# A minibinder against Sphingobacteriaceae lysozyme

Target, lysozyme from Sphingobacteriaceae: MKIDIAGKTFLFNEEGLRLKAYKDSAGVWTIGIGCTYYPDGRKVKEGDTISKEQAYNLFDNVVRNYEAAVNNGVRLPLTQNQFNALVSFCYNVGVAGFSNSTLLQRINSRANEEQIRQQFNRWITAGGQVSKTLVERRKREANLFFKP

Starting binder: DKVLEELKEVGKKYFDKVKEKKLPGGVIQLELSNKDVPIVVTYASNPDNKLLEIFHVHKEVEKAIEEIIKIKEKYGYNLVIHSNKKILFELLLQ

Predicted complex (target, then binder):
């Protein structure tokens, strides 16, 4: 499967899209969808800009790897909404986090909605503390997963 | 596995410890650390998903990252670097 336009829009809203290089909270130059290095290995630097088309092309190349992780990990048929939610989750926690998750195990064992929502909600900590941003993101991803 | 060996050589060059963890789906995770774990590298080695992911929280890992970029170029991997994303870094260390 591949994410559709709704899935791309969902993920862009979760990650944020910036067309001009900006310093993140740690002073690292960042562009596009949280990118600090270009695919060719160049570091993002002050004054860099990309077009919307360039941002989408960078994203489309990278997202294929996360689509592949979801396709390889999930053994059951997925709706498009379910696939989009899992790609968003996988992009956020990484391929290693997704592939080793109890969330993936519960999906493959046909766990019920409450059990699956509980597993999304485990991925909410940062620095040993519950992150409000991650709590809300996991809720939106779980809601998307169960959206008809 | 040539990619894994080269990644371990980078780890040994710049860090005191290299800890390997094998994950489901052909994913390998390397924790590169001195006193704490300043960088995590994961890679998936299959024909359909050549991805290297780097998670780090410190600026002092740039030389190691530069060498990992050379490795990704040599073997034709896609590279995603998650800089200073403490949330993701800590989730990987669970």

All structures and outcomes here are predictions from a model, and no binding was measured.

## The edges of the interface

The first trial combines N46G and K85R, and it underperforms the starting design in silico. Binder Asn46 only grazes target Asn72, and binder Lys85 has no steady partner. The variant cannot be placed reliably, which such sparse contacts do not explain.

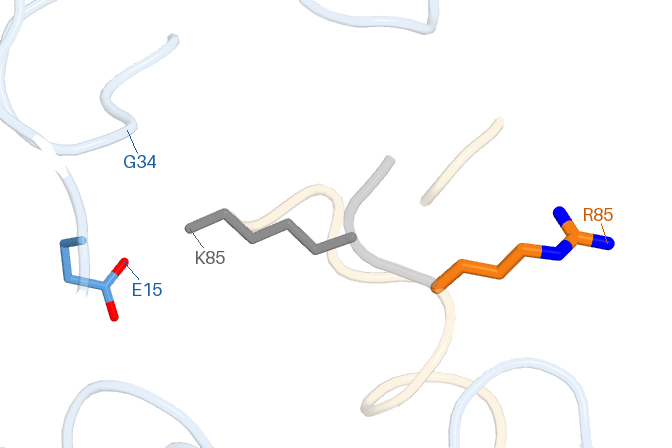
K85R near target Glu15 and Gly34, overlaid on the earlier pose, with the old side chain gray, the new one orange and target residues blue. Dashes in these pictures mark polar contacts in a single prediction; the text follows the consensus of the predictions, so the two can differ.

K59T with K72R is expected to reduce affinity. Binder Lys59 merely brushes target Ala26, while Lys72, on the binder's second helix, hydrogen-bonds to the backbone of target Pro39. Arginine keeps the charge, but the docking becomes uncertain, and either mutation could be responsible.

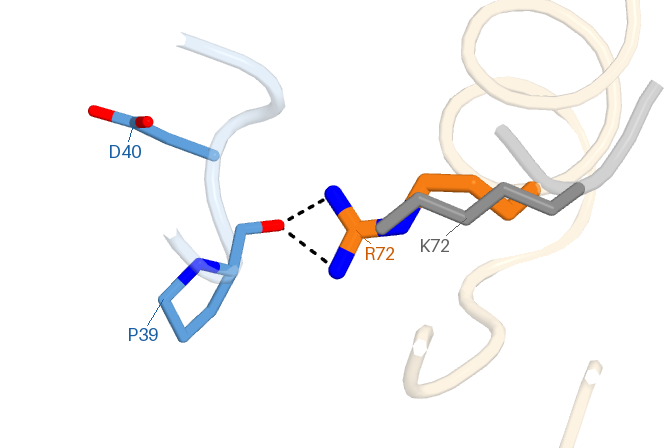
K72R beside target Pro39 and Asp40.

## The fourth strand

E53A, tried alone, underperforms badly in silico. Glu53, on the binder's fourth strand, hydrogen-bonds to target Tyr66 and the backbone of Val95, and packs against Tyr66 and Gly94. Alanine has neither the reach nor the polar atoms for this, and no convincing complex emerges.

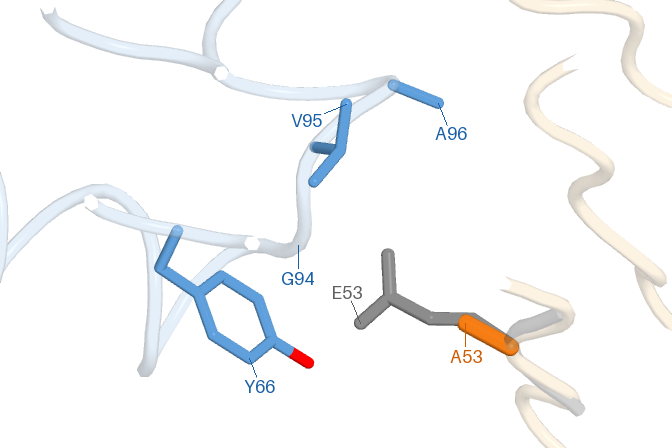
E53A near target Tyr66, Gly94 and Val95, overlaid on the earlier pose.

With E53L, affinity is also expected to fall sharply. Leucine restores much of the bulk, yet the binder again finds no dependable position. I infer that filling the space is insufficient, and that the hydrogen bonds accepted by the carboxylate matter.

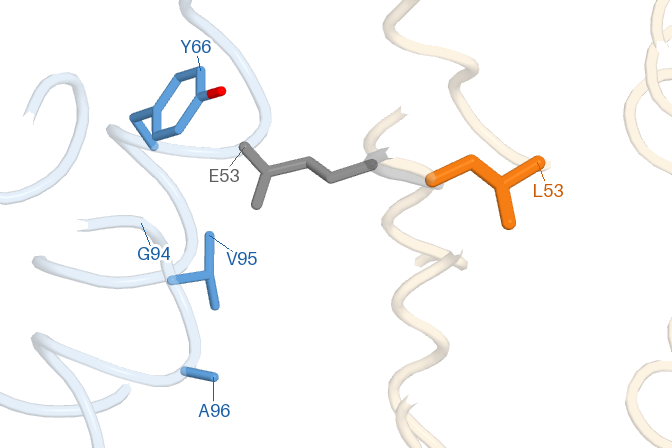
E53L beside target Tyr66, Gly94 and Val95.

## The long loop and the Asn65 helix

Paired, D48K and S83A underperform in silico. Binder position 48 has no steady contact as either residue. In the binder's long C-terminal loop, Ser83 packs on target Val28 and hydrogen-bonds to Thr36, whereas alanine, lacking the hydroxyl, only skims Asp24 and Thr36. The binder shifts, gaining a bond from its His82 to target Tyr66 but losing packing on target Ser99 and Asn65.

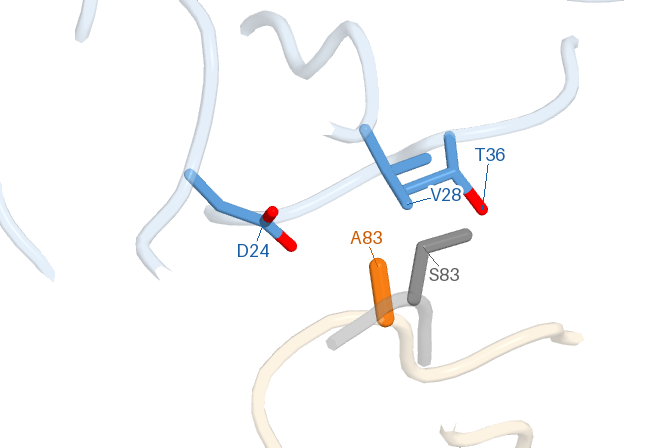
S83A with target Asp24, Val28 and Thr36.

N78R plus E90T is expected to reduce affinity. Asn78, on the binder's fifth strand, hydrogen-bonds to target Asn65, and binder Glu90 to the backbone of target Gly128. Changing the reach of both side chains may disturb these bonds, but the new pose is too uncertain to tell.

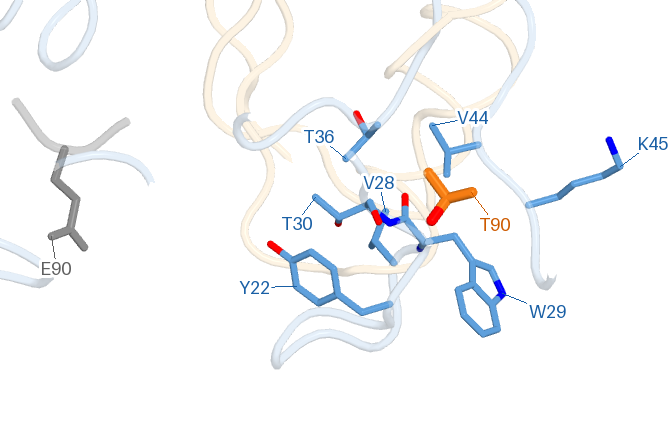
E90T overlaid on the earlier pose, with target residues including Tyr22, Val28 and Thr36.

The next trial, S45N with N49L, outperforms the start in silico and becomes the current lead. Binder position 45 has no steady contact before or after. Binder Asn49 hydrogen-bonds to target Asn65 and packs on Asn65 and Ala68; leucine gives up the bonds but extends the packing to Ala69. This alanine-rich helix face plausibly suits a nonpolar partner, though neither mutation is tested alone. Binder Asn46 also gains a bond to target Asn72, and binder Val80 packs on target Tyr66.

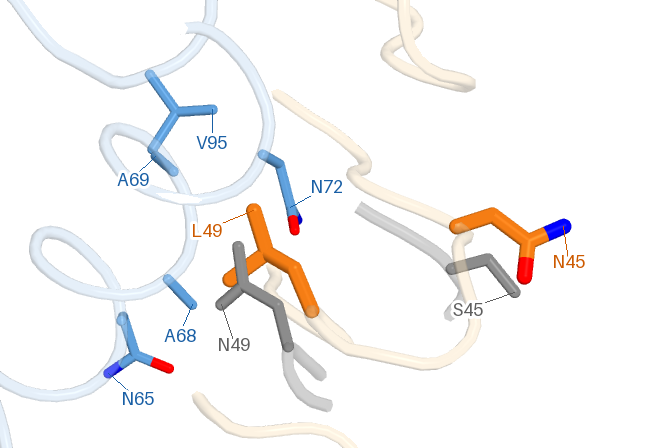
N49L and S45N, with target Asn65, Ala68, Ala69 and Asn72.

Made on the current lead, K72E and E90I are expected to reduce affinity greatly. Binder Lys72 and Glu90 hydrogen-bond to the target backbone at Pro39 and Gly128, respectively. Glutamate cannot donate to a carbonyl as lysine does, and isoleucine has no polar group, which may be why the model cannot settle on a complex.

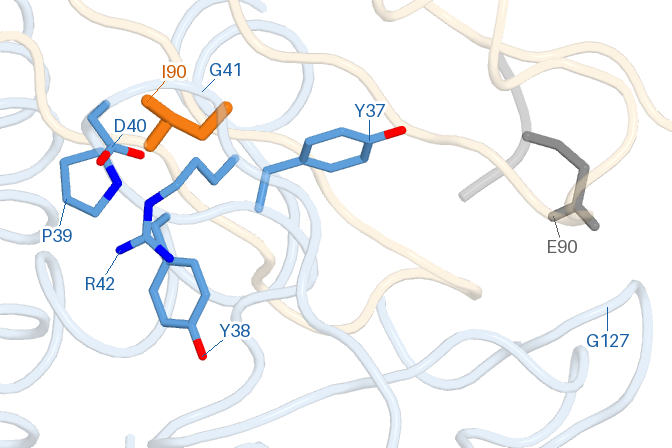
E90I overlaid on the earlier pose, with target residues including Tyr37, Pro39 and Gly127.

S83D with K85M underperforms by a wide margin in silico. In the current lead, binder Ser83 lies against target Asp24, Thr30 and Gly34, sharing a backbone hydrogen bond with Gly34. Aspartate puts a negative charge beside Asp24, a likely source of repulsion, and neighboring binder Asn84 loses its backbone bonds to target Asp24 and Ser25. Binder Met85 also gives up the lysine's faint contacts with target Glu15, Tyr22 and Ser25.

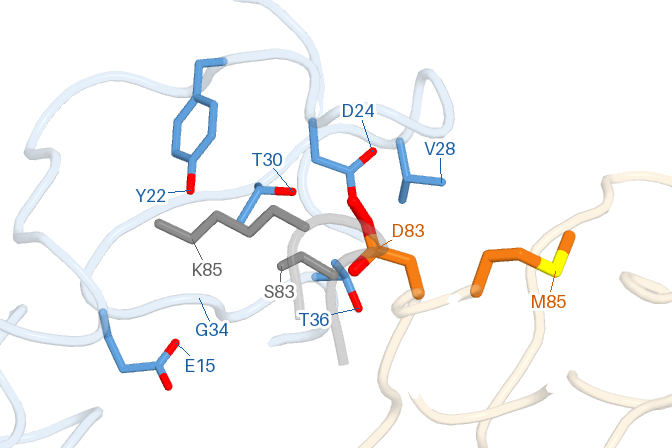
S83D and K85M, with target Glu15, Tyr22, Asp24 and Gly34.

E53L returns alongside I87V, and a steep loss of affinity is expected. Binder Ile87 packs on target Asn92 and Leu134, and valine is shorter, but no trustworthy pose remains to inspect. Removing the binder's Glu53 bonds could suffice, so this says little about position 87.

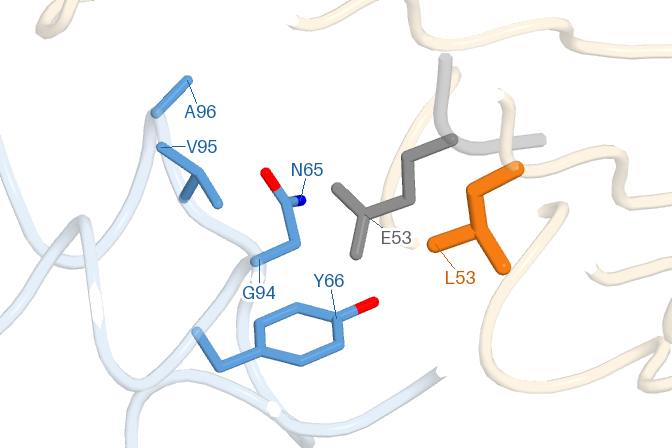
E53L near target Asn65, Tyr66, Gly94 and Val95.

Together, L88A and F89L underperform in silico. Binder Leu88 rests on target Ala126, while the smaller alanine makes only glancing contact with Val93 and Trp123. Binder position 89 has no steady partner either way. Lost nonpolar packing is a reasonable reading, despite new contacts from binder Leu49 and Leu51 to target Val95.

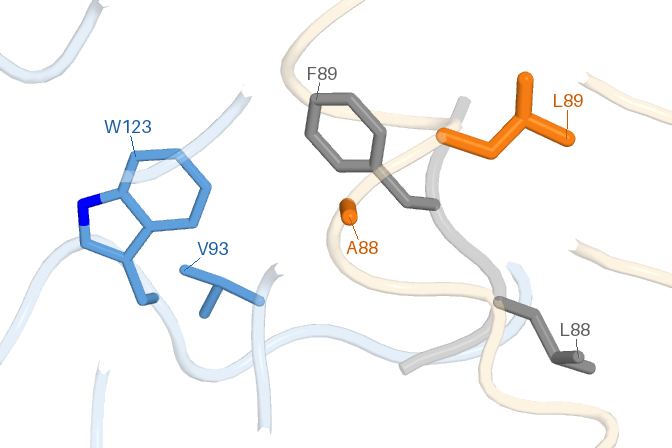
L88A and F89L near target Val93 and Trp123, with the old binder overlaid on the new pose.

## The rim and the center

G25N with N46K is expected to enhance affinity, and the variant becomes the current lead. The contacts offer little explanation. Binder position 25 has no steady partner in either form, and Lys46 only grazes target Asn72, where Asn46 made a hydrogen bond. Binder Asp48 bonds to Asn72 instead, while binder Ser83 and Asn84 lose some contacts.

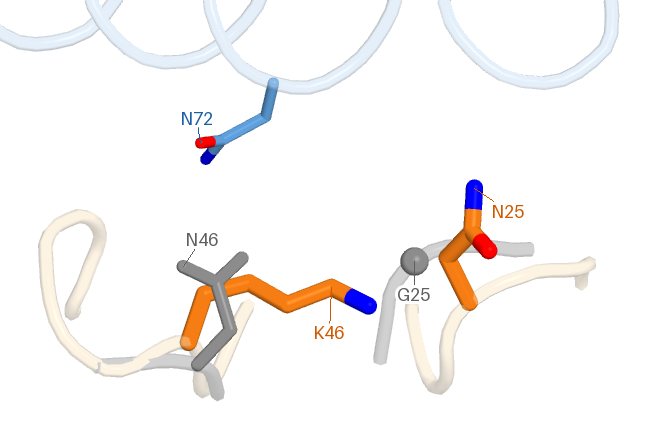
N46K and G25N, with target Asn72.

Combining E53I and E90A gives a design that underperforms severely in silico. Neither replacement can reproduce the binder glutamates' hydrogen bonds, from Glu53 to target Tyr66 and Val95 and from Glu90 to target Gly128. The binder docks differently, with neither new side chain in steady contact.

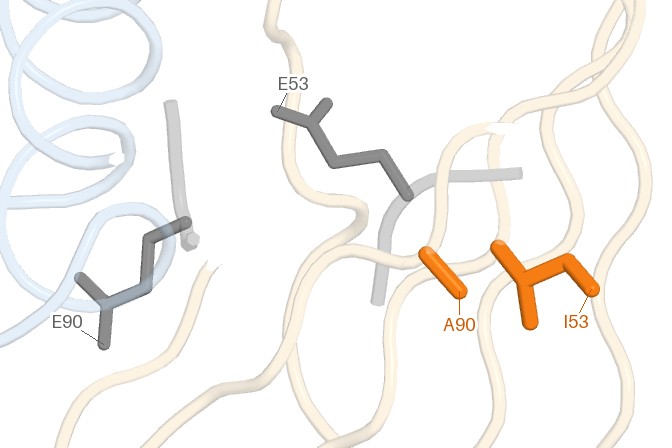
E53I and E90A, with the old binder overlaid on the new pose and no target residue close enough to draw.

For L49V with E53F, a large drop in affinity is expected. Valine shortens the binder side chain that covers target Asn65, Ala68 and Ala69, and phenylalanine cannot replace the hydrogen bonds of binder Glu53. No credible pose results. The other substitutions at 53 make E53F the stronger suspect.

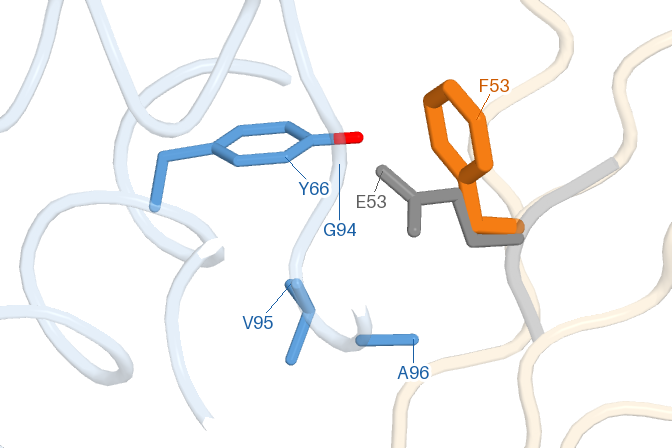
E53F near target Tyr66, Gly94 and Val95, overlaid on the earlier pose.

## The loop against the target's C-terminal region

On its own, K86E outperforms in silico and becomes the current lead. Binder Lys86 scarcely reaches target Gly127, whereas glutamate packs on Ala126 and Leu134 and hydrogen-bonds to Ser131. Its carbon stem and polar tip seem to suit this mixed surface. Binder Asn84 also regains a bond to target Asp24, although binder Lys59 now sits near the like charge of target Lys23.

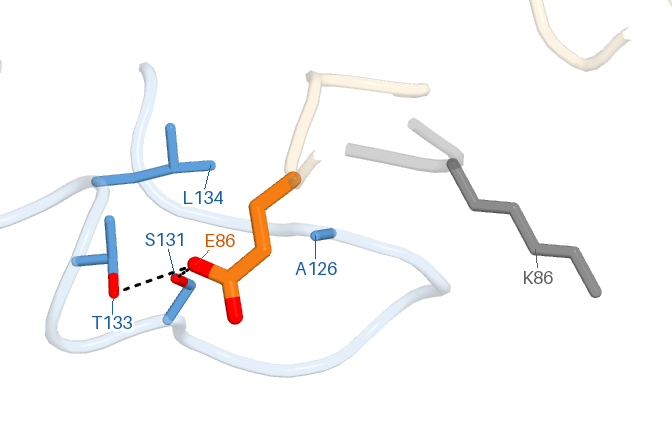
K86E with target Ala126, Ser131, Thr133 and Leu134, the old binder overlaid on the new pose.

D48L with F89T is expected to reduce affinity substantially. Binder position 48 only brushes target Ala68 in either form. Binder Phe89 now packs on target Gly127, while the smaller threonine just skims Thr125. The pose shifts, and binder Leu23 and Phe55 lose their packing on target Ala96 and Gly94. The missing ring may contribute, but its effect is not isolated.

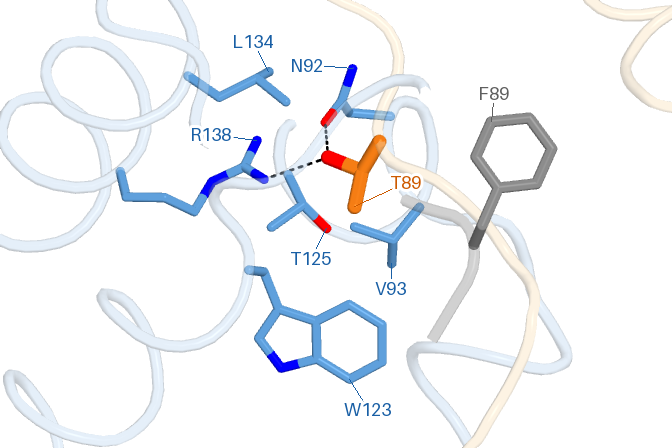
F89T near target Trp123, Thr125 and Leu134, with the old binder overlaid on the new pose.

## What this lysozyme wants

The best design carries G25N, S45N, N46K, N49L and K86E. It far outperforms the start in silico, and its interface is predicted with confidence.

Final binder: DKVLEELKEVGKKYFDKVKEKKLPNGVIQLELSNKDVPIVVTYANKPDLKLLEIFHVHKEVEKAIEEIIKIKEKYGYNLVIHSNKEILFELLLQ

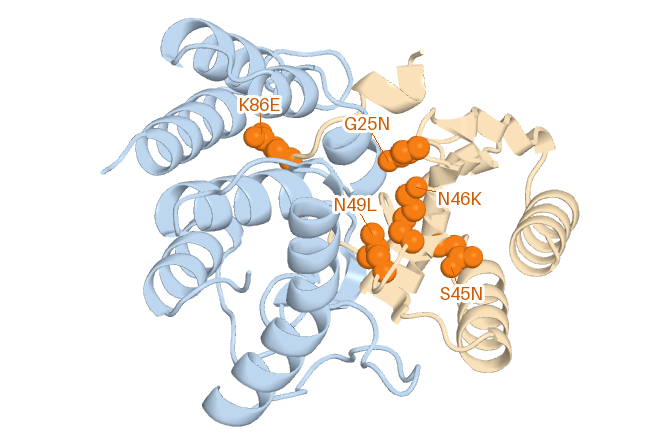
The final complex, with the target pale blue, the binder pale orange and side chains that differ from the start as orange spheres.

The predictions most clearly favor glutamate at binder position 53, bonding to target Tyr66 and the Val95 backbone. They also favor glutamate at 86, which reaches target Ser131 while lying on Ala126 and Leu134.

Paired mutations give more tentative support to leucine at binder position 49, over target Ala68 and Ala69, and to bulky nonpolar residues at 88 and 89, against the target stretch from Trp123 to Gly127. They likewise point to keeping binder Lys72 for the target's Pro39 backbone and Ser83 beside target Gly34. Binder Ile65 and Ile69 on target Tyr37, and Leu23 and Val27 on target Ala96, supply further modelled packing but are never varied.

The predictions argue against nonpolar replacements for binder Glu53, whether small or large, and less firmly against trimming the long loop's hydrophobic side chains or placing a negative charge at binder position 83, next to target Asp24.